The starting design was a 65-residue minibinder with three helices, modelled against a bacterial ester cyclase at a site made mostly of loops.

The target sequence: MSQTIEDNMLRFVSEVINQGNFDVVDEIADPNYVYRSPDEELHGTEALKGFLARYRTAFPDLRMAIDELVVANDTAVIFFTLTGTHEGPLMGIAPTGKEMRAHGVVRSRFEEGRIVEEWEVLDQLAILTQLGVVSLPP

The starting binder: MKKVEISEEDLEGLVKIYATYLEFNGASDEFIRWAAESVGRAFSGVSAEEAYRLIREELERRRRR

Every structure and outcome described here came from computational prediction, and none was confirmed by experiment.

The binder's first helix supplied much of the interface, lying against the target's Pro38 and Asp39, its Met91, the helical residues Gln124 and Leu125, and the C-terminal tail that runs from Val133 to Pro138. The second helix also lay along that tail. Two binder loop residues, Val4 and Phe43, met the target loop around Ile93, and the third helix reached the target's Pro38 through an arginine. Each variant was built on the best design so far, called the baseline, and compared with it.

The first variant combined Tyr21Pro/Arg41His. In the starting binder, Tyr21 on the first helix rested against the target's Leu125, Leu136 and Pro137, while Arg41 on the second helix made a hydrogen bond to the target's Ser135. The binder with both mutations was predicted to bind less avidly than the baseline, and they were dropped. It could not be placed reliably on the target, so its contacts were unknown. Proline lacks both the broad aromatic ring and the backbone NH that a helix uses for hydrogen bonding, making it a plausible culprit, although the shorter histidine may also have contributed.

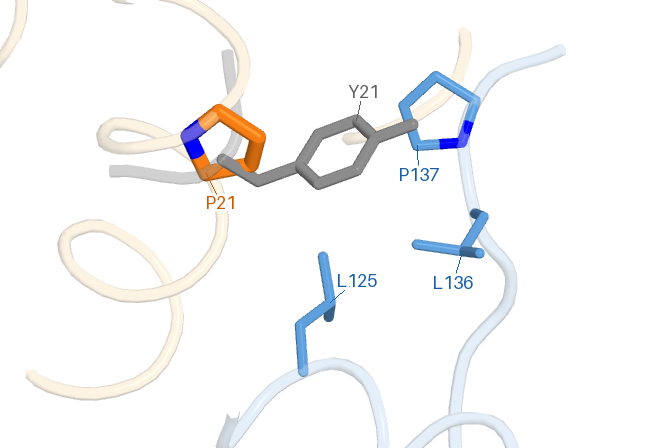
Tyr21Pro laid onto the earlier design's pose, with the old side chain in gray, the new one in orange, and the target's Leu125, Leu136 and Pro137 in blue. In every panel, a dashed line is a polar contact in that particular model; the text goes by what most predictions agree on, which may be fewer bonds.

Asp10Met/Ile17Glu changed two positions on the first helix. The binder's Asp10 had touched the target's Met91, and Ile17 had nestled among the target's Asp39, Gln124 and Leu125. Together, the mutations lowered predicted affinity, leaving the baseline in place. No trustworthy arrangement of the complex emerged. Glutamate at position 17 would put a negative charge beside an aspartate and a greasy leucine, which seemed a poor match, but its effect could not be separated from that of the methionine.

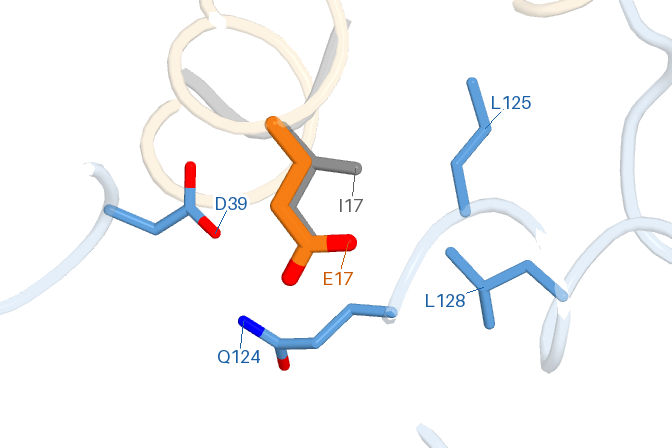
Ile17Glu overlaid on the earlier design's pose, beside the target's Asp39, Gln124, Leu125 and Leu128.

Ala42Ile enlarged a residue on the binder's second helix that had only grazed the target's Val133 and Val134. When binding to the target was computed, this variant bound less strongly than the baseline and was set aside. Its position on the target was uncertain. A bulky, beta-branched side chain may have been too much for the space that alanine occupied, even with hydrophobic neighbors.

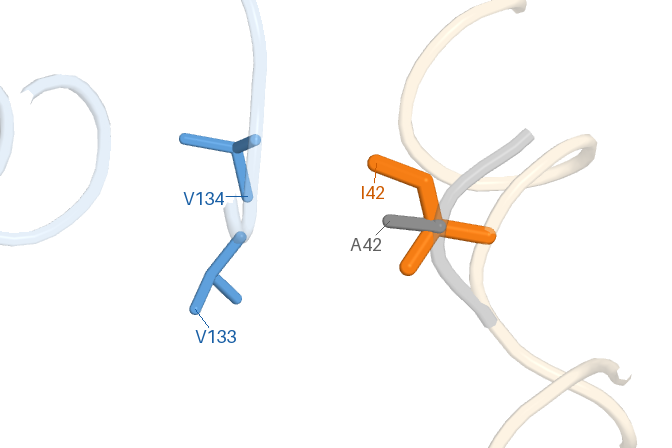
Ala42Ile next to the target's Val133 and Val134.

Lys16Val replaced a first-helix lysine that had leaned on the target's Asp39. The resulting binder was expected to hold the target less avidly than the baseline, so lysine stayed. There was no dependable model of the new contacts. Valine is short, uncharged and less comfortable in a helix, so it probably gave up both reach and a favorable charge near the acidic target residue.

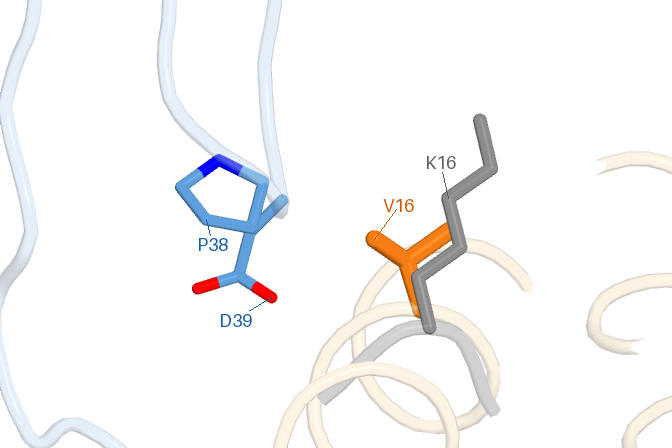
Lys16Val with the target's Pro38 and Asp39.

Tyr18Gln/Phe43Ile exchanged two of the binder's aromatic residues. Tyr18, on the first helix, had lain against the target's Leu125 and Val134 and hydrogen-bonded to the backbone of Ser135. Phe43, in a loop, had contacted the target's Ile93 and Val133. The effect on modelled affinity was a steep fall, and neither mutation was kept. The prediction did not settle on a bound geometry. Glutamine can still form hydrogen bonds and isoleucine is still hydrophobic, which suggested that the size and flat shape of one or both rings mattered.

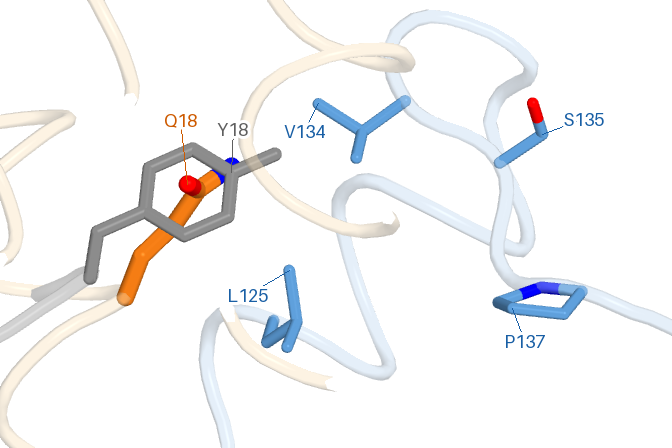
Tyr18Gln among the target's Leu125, Val134, Ser135 and Pro137.

Asp10Met/Trp34Met again changed the aspartate beside the target's Met91, this time with a second-helix tryptophan that had covered the target's Pro137 and Pro138. Assessed for binding, the variant came out weaker than the baseline in the prediction and was discarded. How it would sit remained unclear. Proline rings stack well on aromatic faces, and methionine offers no such face. However, both variants containing Asp10Met had lost ground, so that mutation could also have been responsible.

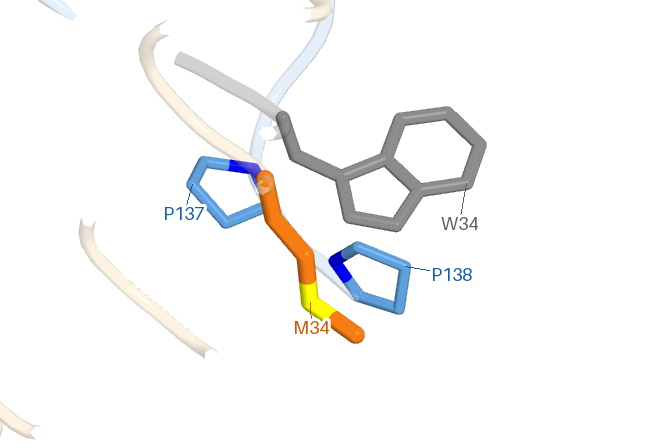
Trp34Met beside the target's Pro137 and Pro138.

Leu14Ser/Tyr18His altered neighboring turns of the first helix. The binder's Leu14 had bridged the target's Met91 and Val134, next to where Tyr18 met the target's Leu125, Val134 and Ser135. This binder was predicted to bind far less avidly, and the starting design remained the baseline. With no reliable complex to inspect, the likely explanation was that two smaller, more polar side chains thinned out a hydrophobic patch. Both replacements of Tyr18 had now accompanied large losses, though neither was tested alone.

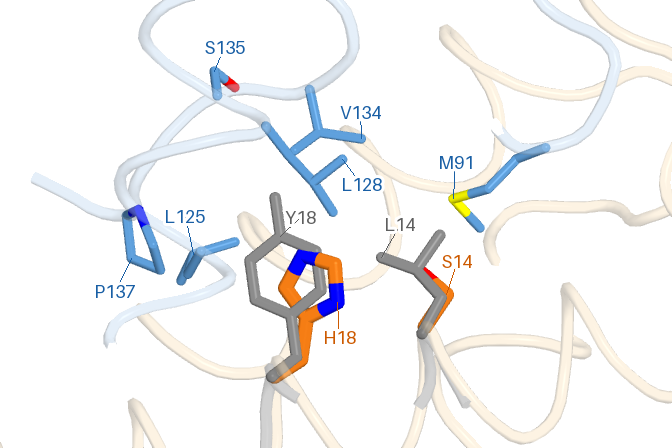
Leu14Ser/Tyr18His laid onto the earlier design's pose, with the target's Met91, Leu125, Leu128, Val134, Ser135 and Pro137.

Lys16Arg/Phe31Arg placed an arginine on each of the first two helices. Lys16 had rested on the target's Asp39, and Phe31 on its Pro137. The pair raised predicted affinity, and this variant became the baseline. Arg16 kept the contact with the target's Asp39, added a hydrogen bond to its backbone, and formed a salt bridge with the target's Glu40. Arg31 still lay against the target's Pro137 and also hydrogen-bonded to the backbone of Pro138. Elsewhere, the binder's Phe43 picked up a contact with the target's Met91. Arginine can pack with its long stem while donating hydrogen bonds from its tip, which may have helped at either site, but the credit could not be divided.

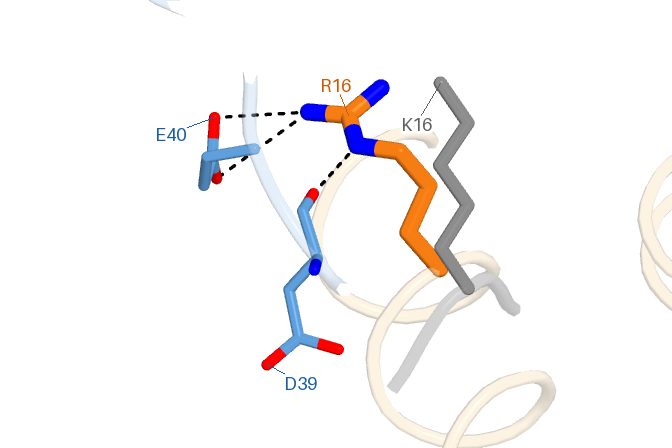
Lys16Arg with the target's Asp39 and Glu40.

Met1Phe changed the binder's first residue, which had no consistent contact with the target. In the computed comparison, the variant bound about as strongly as the baseline, and the mutation was not carried forward. Phenylalanine found no lasting partner either, presumably because this end of the chain lay outside the working interface.

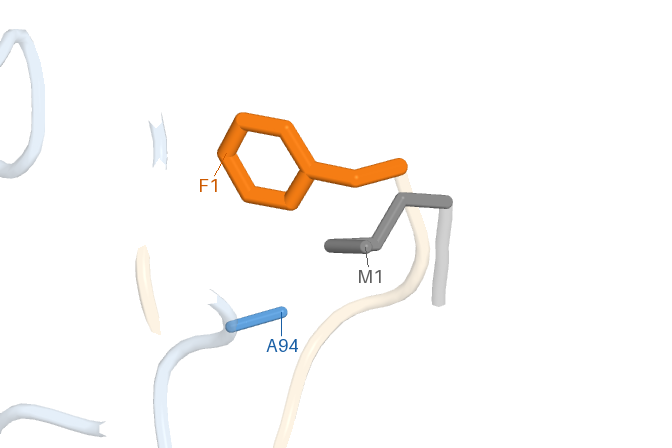
Met1Phe shown with the target's Ala94.

Leu22Val/Ala42Ser involved two binder residues at the margin of the interface. Leu22 on the first helix had just brushed the target's Pro137, much as Ala42 brushed its Val133 and Val134. The double mutant was expected to bind much less avidly than the baseline and was dropped. It had no convincing placement, and such light original contacts did not explain so large a loss. One possibility was that these residues helped the binder's own helices fit together. Neither a larger nor a more polar residue at position 42 had appeared in an improved design.

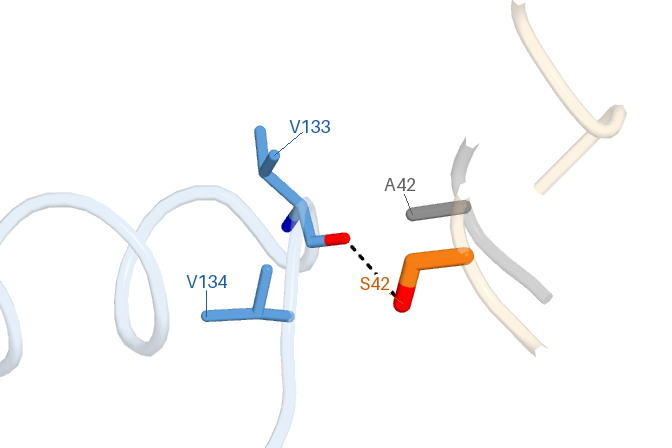
Ala42Ser near the target's Val133 and Val134.

Tyr21Ala was a single mutation at the first-helix tyrosine that touched the target's Leu125, Leu136 and Pro137. It cut predicted affinity sharply, so tyrosine was retained. The new contacts could not be established, but here the loss belonged to one position. A methyl group could hardly span the target's helix and tail as the ring had done. Since alanine suits helices well, the missing side chain was the likely cause, and it may also have contributed to the earlier result with proline.

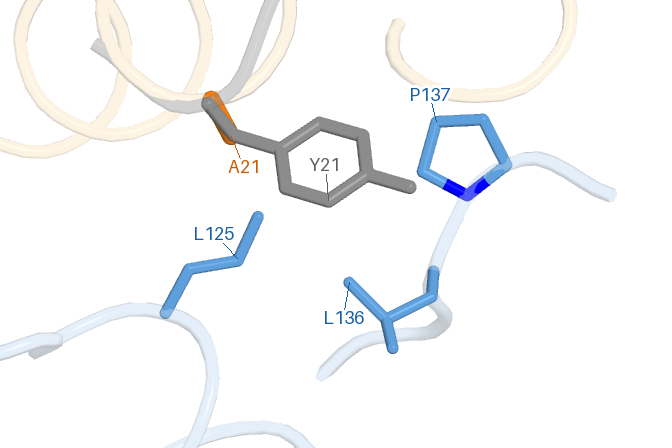
Tyr21Ala facing the target's Leu125, Leu136 and Pro137.

Glu9Asp/Phe43Leu kept the general chemistry of both binder positions. In the baseline, Glu9 on the first helix formed a salt bridge with the target's Arg54, and Phe43 sat against the target's Met91, Ile93 and Val133. Modelled binding was far weaker for this variant than for the baseline, which stood. No clear binding mode was found. Aspartate might have been too short to reach the arginine, or leucine too small to cover the hydrophobic patch. The second idea fitted the earlier variant containing Phe43Ile, although that too had carried another mutation.

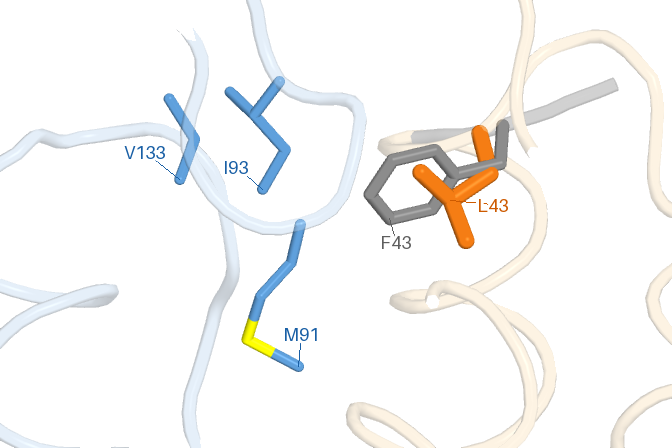
Phe43Leu with the target's Met91, Ile93 and Val133.

Ile17Leu swapped one isomer for another where the binder's first helix met the target's Asp39, Gln124 and Leu125. With leucine, the binder was predicted to bind more avidly than the baseline, and the mutation joined the two arginines in a new baseline. Leu17 touched the same target residues, so the contacts alone did not explain the gain. Leucine branches farther from the backbone and favors helices more, which may have given a more comfortable fit while preserving the hydrophobic character that glutamate had lacked.

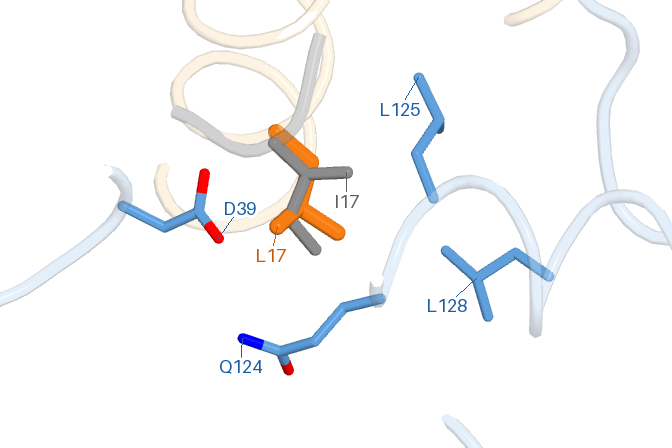
Ile17Leu among the target's Asp39, Gln124, Leu125 and Leu128.

Arg62Leu replaced the third-helix arginine that hydrogen-bonded to the backbone of the target's Pro38. The change reduced computed affinity and was not kept. Leu62 made no persistent contact with the target, and a hydrogen bond present in the baseline, from the binder's Tyr21 to the backbone of the target's Pro137, also disappeared. Leucine's side chain cannot donate a hydrogen bond, so the third helix probably lost its tether to the target.

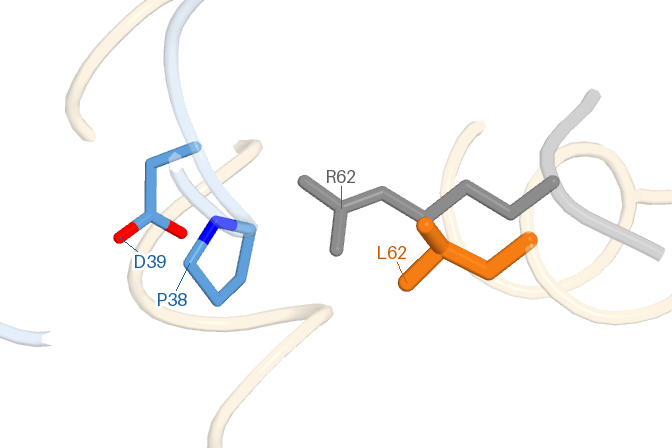
Arg62Leu shown with the target's Pro38 and Asp39.

Ala35Val added bulk at a second-helix position that had made only glancing contact with the target's Pro137. Evaluated against the target, the variant was predicted to bind less strongly than the baseline, so alanine stayed. Val35 did press against Pro137, and the binder's Glu9 regained a salt bridge to the target's Arg54, a contact that came and went between models. However, the binder's Tyr21 and Ser38 lost their hydrogen bonds to the target backbone at Pro137 and Ser135, respectively, and Phe43 lost contact with the target's Val133. The larger side chain seemed to have gained a local contact by disturbing the fit along the tail.

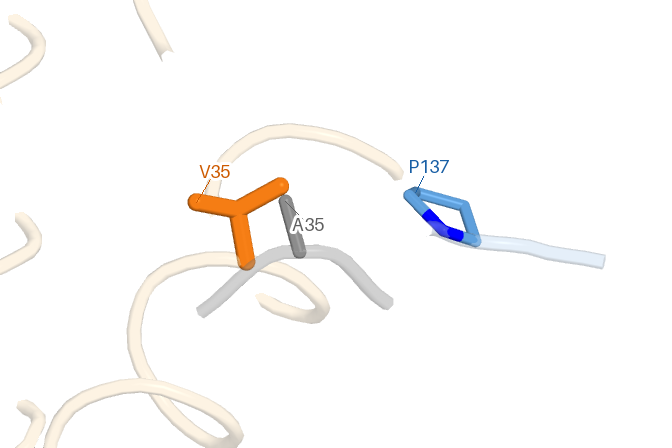
Ala35Val beside the target's Pro137.

Gly13Leu put a side chain on a first-helix position that had no regular contact with the target. This binder was expected to bind more avidly than the baseline, and the mutation was kept. Leu13 reached the target's Glu40 and Met91, while the neighboring binder residue Leu14 gave up its own contact with Met91. The new leucine probably filled an open space between two parts of the target, and replacing a flexible glycine may also have steadied the helix.

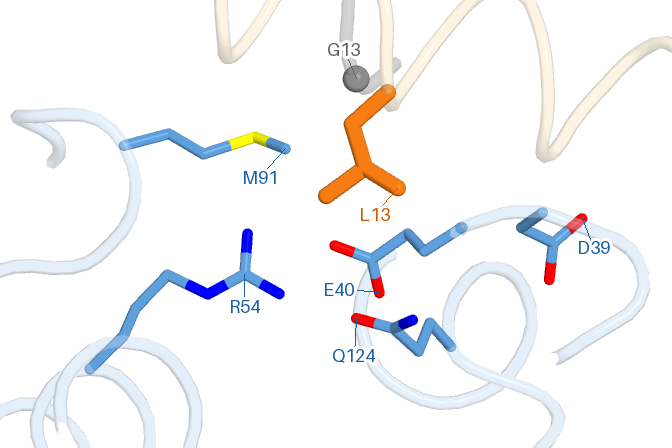
Gly13Leu with the target's Asp39, Glu40, Arg54, Met91 and Gln124.

The best design overall therefore carried Gly13Leu/Lys16Arg/Ile17Leu/Phe31Arg. Its predicted binding was far better than that of the starting design, and its interface was modelled with confidence.

The final binder: MKKVEISEEDLELLVRLYATYLEFNGASDERIRWAAESVGRAFSGVSAEEAYRLIREELERRRRR

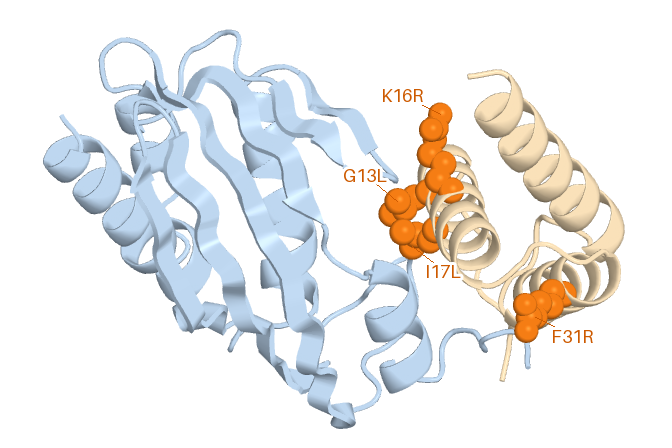
The whole final complex, with the target in pale blue, the binder in pale orange, and the side chains that differ from the start as orange spheres.

For this target, the predictions favored a hydrophobic face on the binder's first helix, with Leu13 reaching the target's Met91, Leu17 against its Gln124 and Leu125, and Tyr21 spanning its Leu125 and tail. Single mutations supported each of those choices. Evidence from paired mutations, and so less certain, argued for keeping the binder's Leu14 and the aromatic rings of Tyr18, Trp34 and Phe43.

Around that core, the predictions favored long, positively charged hydrogen-bond donors: Arg62 for the backbone of the target's Pro38, and the jointly introduced Arg16 and Arg31 near its Asp39 and Pro138. In the final model, Arg16 still touched Asp39 but no longer showed its hydrogen bond or salt bridge. The changes to avoid were trimming the aromatic core, putting aliphatic residues in place of the basic ones at binder positions 16 and 62, possibly placing an acid at position 17, and crowding the target's tail with beta-branched side chains at positions 35 and 42, where alanine fared best.